Designing a nanobody against a Micrococcales phosphohydrolase

The site on this phosphohydrolase from Micrococcales poses a mixed chemical problem. Its helices and loops place a tryptophan, prolines and aliphatic groups beside several acids, so a binder must cover greasy surface without stranding charges away from water.

Target sequence: MTGIDLTTWARGPMDELSVEGRIDQVARAQAVAVVAHEGQIDKLGVAYIGHPAAVAARFDPKEQTLEHCAAWLHDVIEDTSVDANLLARAGIHDDVIEVVKLLTRGPDDGDDYYRRIAAHPAARAVKLSDIRHNTDPDRTHLLDAESRERLAAKYRHALHLLGN

Starting nanobody: QVQLQESGGGLVQAGGSLRLSCAASGRTSSILAMGWFRQAPGKEREFVAAVNWNGPDTYNADSVKGRFTISRDNAKNTVSLQMNSLKPEDTAVYYCAALVWMYVTGRRKRYWGQGTQVTVSS

All structures and effects here are computed, not measured, and each outcome comes from comparing modelled interfaces. Residues are numbered sequentially along each chain, without an antibody scheme. Substitutions are always in the binder, and each mutant is compared with the parent, the best design so far.

In the starting model, the binder's Phe37, Phe47, Ala50, Ala97, Leu99 and Arg110 surround target Trp9. Its CDR2 loop lies against target residues near the N-terminus, while CDR3 reaches several target acids.

Mutant 1. What happens on changing Gly106 to Arg in CDR3? Prediction: binding is much weaker, and the parent stays. The glycine only grazes target His120 and Pro121, and with arginine the model finds no reliable placement for the binder. A long, charged side chain may not fit the loop as it stands.

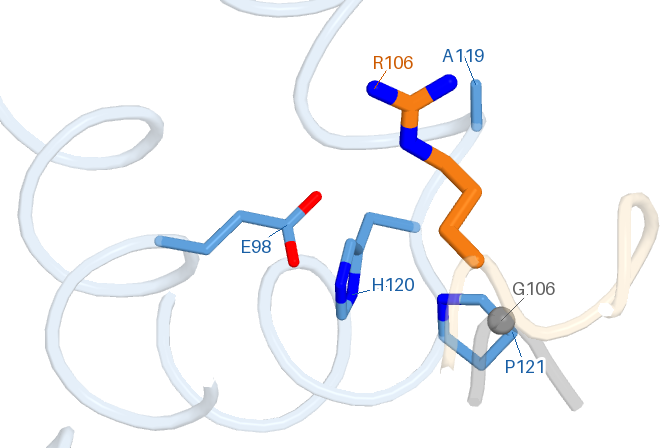
Gly106 to Arg near target His120 and Pro121, with the old side chain in gray, the new in orange and target residues in blue. Each close-up shows one of several predicted models, with close polar atoms joined by dashes; only those that persist from model to model count as bonds in the text.

Mutant 2. How does Leu99 to Asp in CDR3 fare? Prediction: the effect is positive, and this mutant becomes the parent. Leucine simply rests against target Trp9, whereas aspartate keeps that contact and adds a hydrogen bond, presumably accepted from the indole NH. Binder Arg110 trades its salt bridge with target Glu16 for a backbone hydrogen bond. Binder Trp101 and Arg108 gain contact with target Met1 and Pro13 respectively, while binder Ala97 loses touch with Trp9.

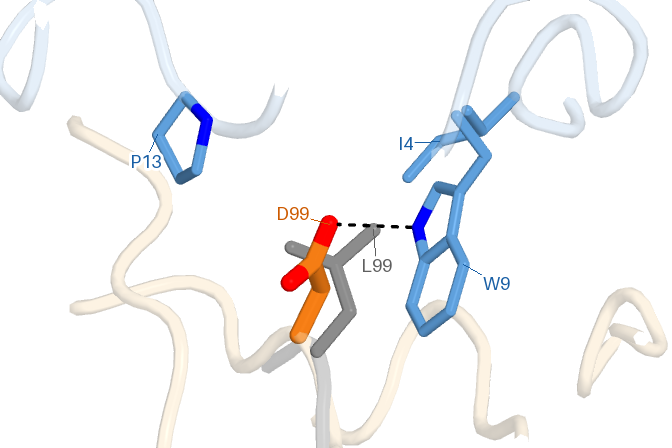
Leu99 to Asp with target Ile4, Trp9 and Pro13.

Mutant 3. What about Met34 to Tyr in CDR1? Prediction: it is very harmful. The methionine hardly meets target Trp9, and the mutant has no convincing docked position. This residue usually points into a nanobody's core, where a rigid ring could disturb the fold.

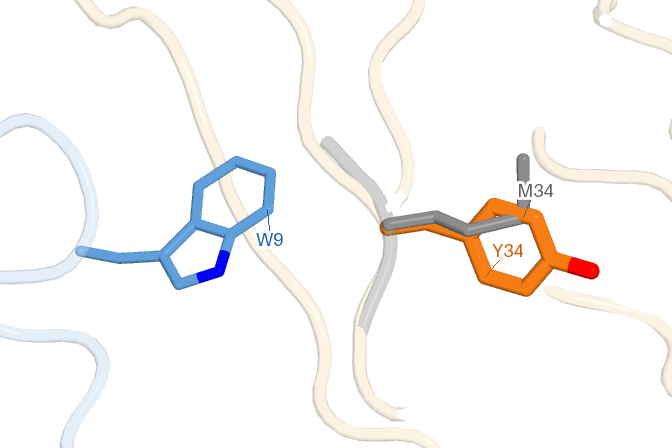
Met34 to Tyr beside target Trp9, overlaid on the parent's pose.

Mutant 4. What does Gly106 to Asp do? Prediction: the mutant binds far worse. A carboxylate replaces the glycine's faint contact with target His120 and Pro121, and the complex becomes uncertain. Since both charges have now fared badly here, the sign of the charge is unlikely to be the whole explanation.

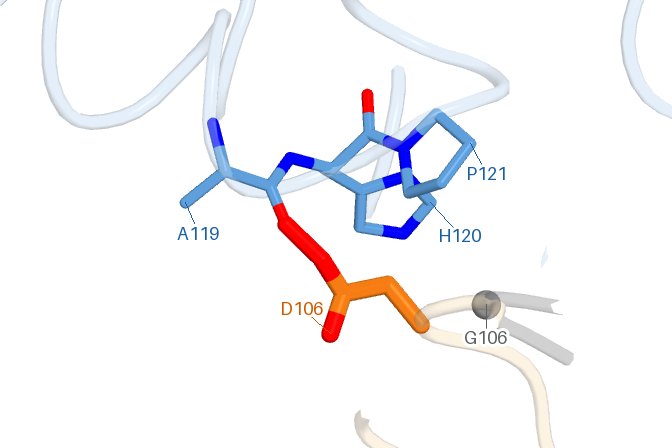
Gly106 to Asp near target Ala119, His120 and Pro121.

Mutant 5. What follows from pairing Trp101 to Phe with Thr105 to Asp, both in CDR3? Prediction: the effect is strongly negative. The tryptophan lies against target Met1 and His120, while the threonine just brushes target Pro121. No dependable binding mode remains, and either the smaller ring or the added charge could be responsible.

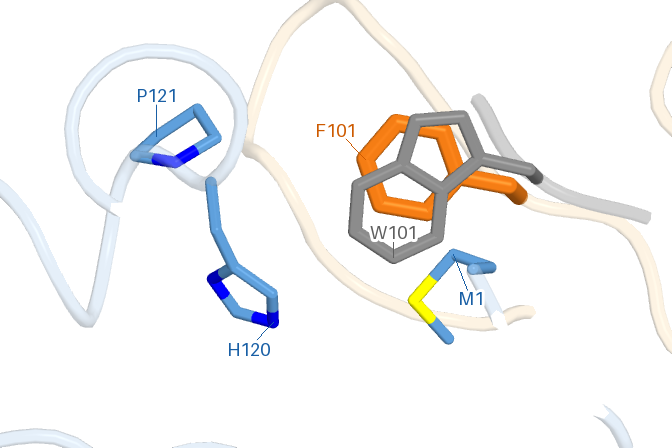
Trp101 to Phe, overlaid on the parent's pose, with target Met1, His120 and Pro121.

Mutant 6. How do Arg108 to Thr and Arg110 to His in CDR3 perform together? Prediction: binding is far weaker. In the parent, Arg108 touches target Pro13 and forms a salt bridge with target Asp95. Arg110 packs against target Trp9 and Pro13 and makes hydrogen bonds involving backbone with Trp9 and target Glu16. The mutant cannot be placed with confidence, plausibly because shorter, largely uncharged side chains cannot maintain this network, though their effects are not separated.

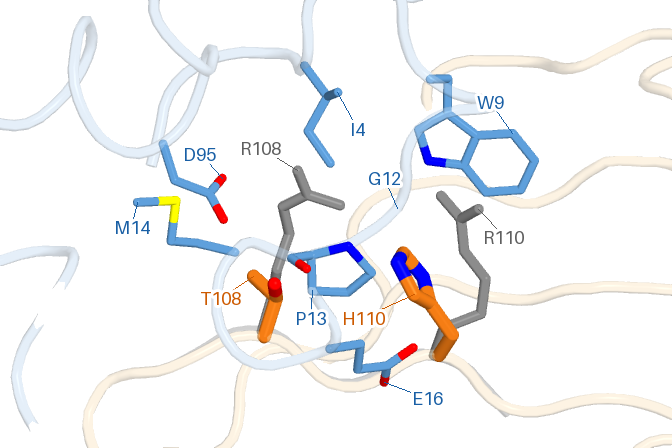
Arg108 to Thr and Arg110 to His, overlaid on the parent's pose, with target Trp9, Pro13, Glu16 and Asp95.

Mutant 7. What is the effect of Gly35 to Ala in CDR1? Prediction: it is very harmful. The glycine makes only marginal contact with target Trp9, yet one added methyl group leaves the docking unresolved. The absence of a side chain may be what gives the indole room.

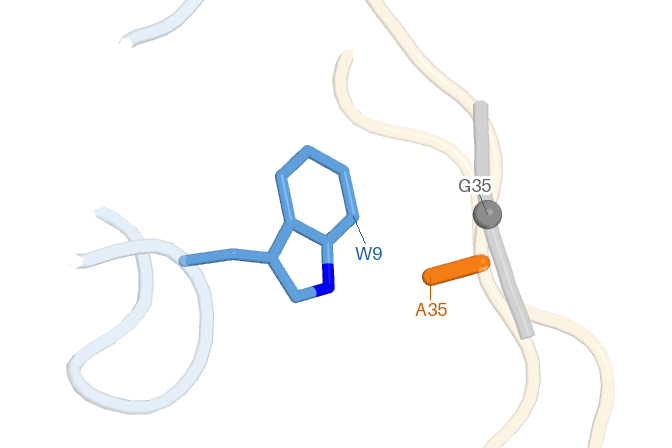
Gly35 to Ala beside target Trp9.

Mutant 8. What if Trp101 to Arg is combined with Gly106 to Arg? Prediction: the mutant binds far better and becomes the parent. Position 101 gives up target Met1 and His120 for a salt bridge with target Glu98, while Arg106 now packs against His120 and target Pro121. Binder Arg108 gains contact with target Ile4, and binder Leu32 loses Met1. Arg106 was harmful in mutant 1, so context matters. Removing the tryptophan may free space beside His120, although Asp99 was also absent from that earlier mutant.

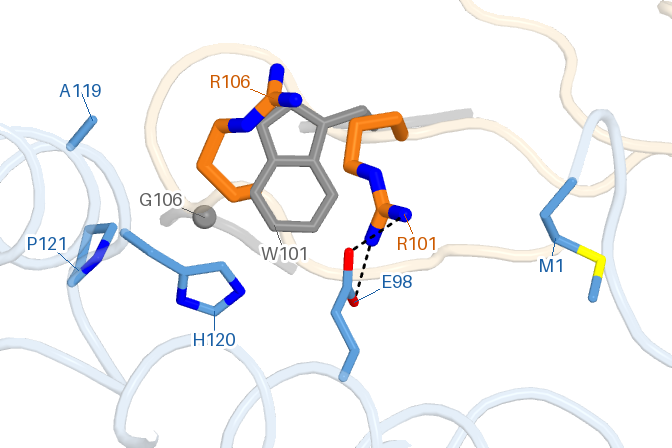
Trp101 to Arg and Gly106 to Arg with target Met1, Glu98, His120 and Pro121.

Mutant 9. How does the interface respond to Tyr59 to His in CDR2? Prediction: the effect is large and negative. Tyrosine covers target Leu6 and Thr7, and with histidine the model settles on no trustworthy arrangement. A smaller, more polar ring probably makes a poorer partner for the leucine.

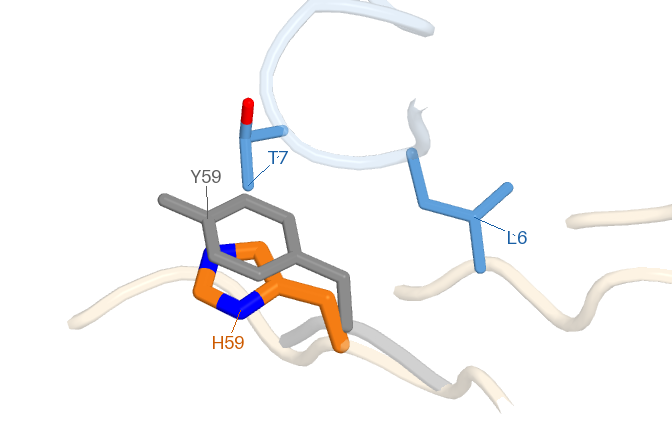
Tyr59 to His, overlaid on the parent's pose, with target Leu6 and Thr7.

Mutant 10. What comes of Asn54 to Asp in CDR2 together with Arg107 to Tyr in CDR3? Prediction: binding is much weaker. Asn54 has no lasting target contact, whereas Arg107 lies against target Leu66 and forms salt bridges with target Asp15 and Glu67. The mutant's orientation is uncertain. Losing those ion pairs is the likelier cause, but neither substitution is tested alone.

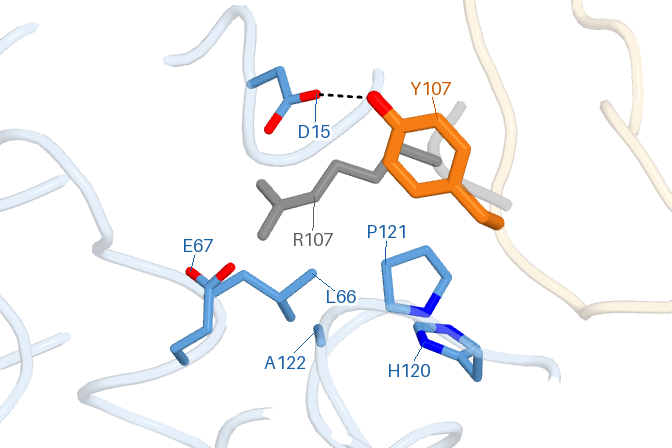
Arg107 to Tyr with target Asp15, Leu66 and Glu67.

Mutant 11. What does Arg108 to Ile do on its own? Prediction: the mutant binds worse. Arginine touches target Ile4 and Pro13 and pairs with target Asp95, while isoleucine retains only Pro13. The position appears to reward reach and positive charge as well as nonpolar surface.

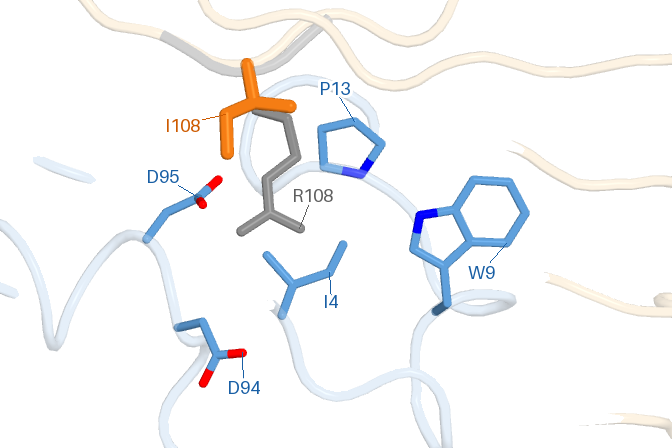
Arg108 to Ile with target Ile4, Pro13 and Asp95.

Mutant 12. And Gly35 to Asp? Prediction: the effect is strongly negative. As with alanine, the glycine's light touch on target Trp9 gives way to an ill-defined complex. Crowding would explain both results, and burying a charge could add to the cost.

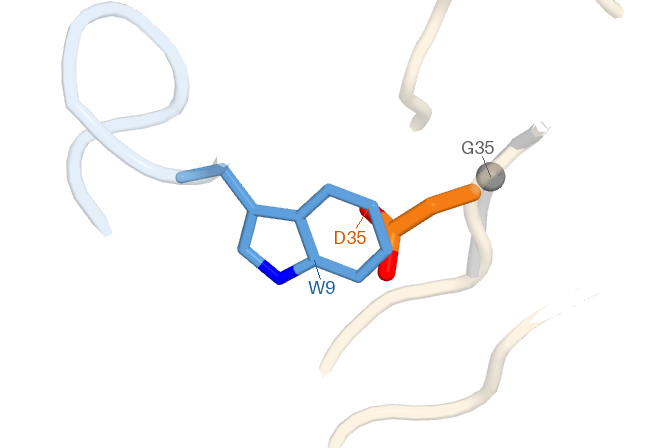
Gly35 to Asp beside target Trp9, overlaid on the parent's pose.

Mutant 13. How does Thr105 to Met fare alongside Arg108 to Asn? Prediction: the pair is very harmful, and no credible complex emerges. Thr105 only skims target Pro121, while Arg108 engages target Ile4, Pro13 and Asp95. Asparagine cannot form the salt bridge, which fits mutant 11, but the methionine may also contribute.

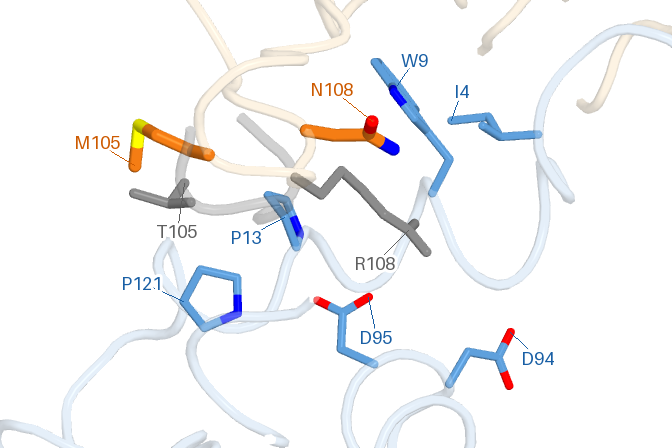
Thr105 to Met and Arg108 to Asn with target Ile4, Pro13, Asp95 and Pro121.

Mutant 14. What happens with Asp99 to Ser? Prediction: binding is far weaker. Aspartate both touches and hydrogen bonds to target Trp9, whereas serine yields no secure placement. Its hydroxyl may be too short, or too weak an acceptor, to stand in for the carboxylate.

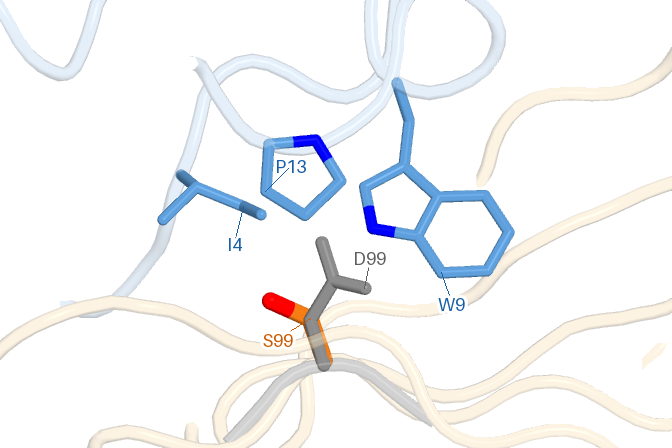
Asp99 to Ser, overlaid on the parent's pose, with target Ile4, Trp9 and Pro13.

Mutant 15. What if Arg106 to Gly restores the original residue, with Arg101 left in place? Prediction: the mutant binds much worse. Packing against target His120 and Pro121 dwindles to a graze. Binder Arg108 loses target Ile4 but gains a hydrogen bond to the backbone of target Gly12, and binder Arg110 loses its bond with target Glu16. Arg106 therefore matters in this parent, and Arg101 alone does not account for the gain in mutant 8.

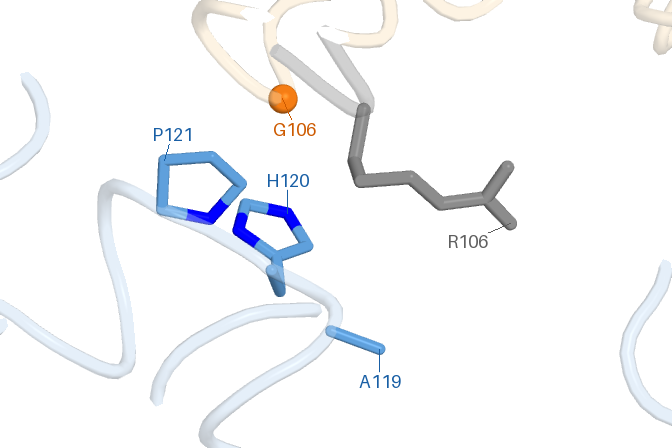
Arg106 to Gly near target Ala119, His120 and Pro121.

Mutant 16. What does Asn54 to Ser change? Prediction: it is harmless, with about the same result as the parent, which is retained. Neither residue makes persistent contact with the target, so this exchange of small polar side chains probably has little to disturb.

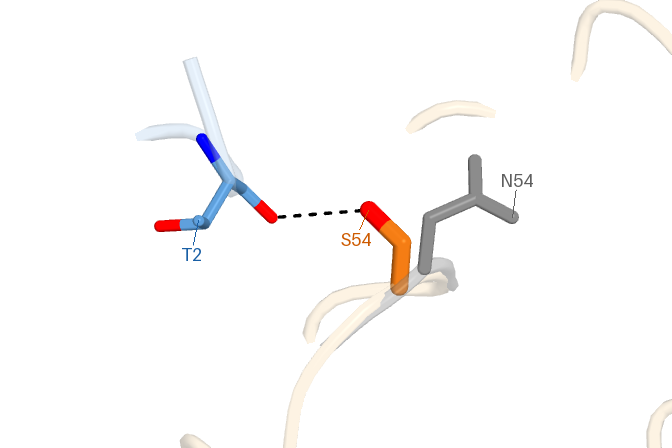
Asn54 to Ser near target Thr2.

The best design is mutant 8, which carries Leu99 to Asp, Trp101 to Arg and Gly106 to Arg. It is predicted to bind far better than the starting nanobody, with a confidently modelled interface.

Final nanobody: QVQLQESGGGLVQAGGSLRLSCAASGRTSSILAMGWFRQAPGKEREFVAAVNWNGPDTYNADSVKGRFTISRDNAKNTVSLQMNSLKPEDTAVYYCAADVRMYVTRRRKRYWGQGTQVTVSS

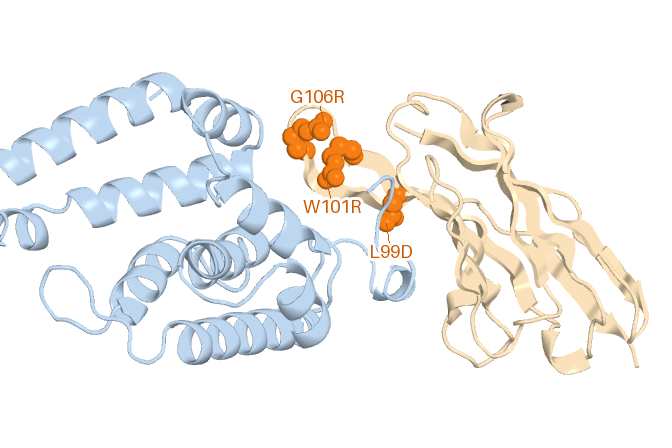
The final complex, with the target in pale blue, the binder in pale orange and side chains that differ from the start as orange spheres.

What does this target want from a binder? The predictions favor a snug pocket for target Trp9, with aromatic walls at binder positions 37 and 47, glycine at 35 and a hydrogen-bonding aspartate at 99. Binder Tyr59 covers target Leu6 and Thr7, and binder Asn52 bonds to the backbone of target Ile4.

Around this pocket, they favor arginines in CDR3: at 101 for target Glu98, at 107 for target Asp15 and Glu67, and at 108 for target Asp95. Binder Arg110 lies against target Trp9 and Pro13, and binder Arg106 covers target His120 and Pro121, a benefit seen only with Arg101 and Asp99 present. The models argue against tyrosine at 34, a side chain at 35, histidine at 59, serine at 99 and replacing the arginines that pair with the target's acids.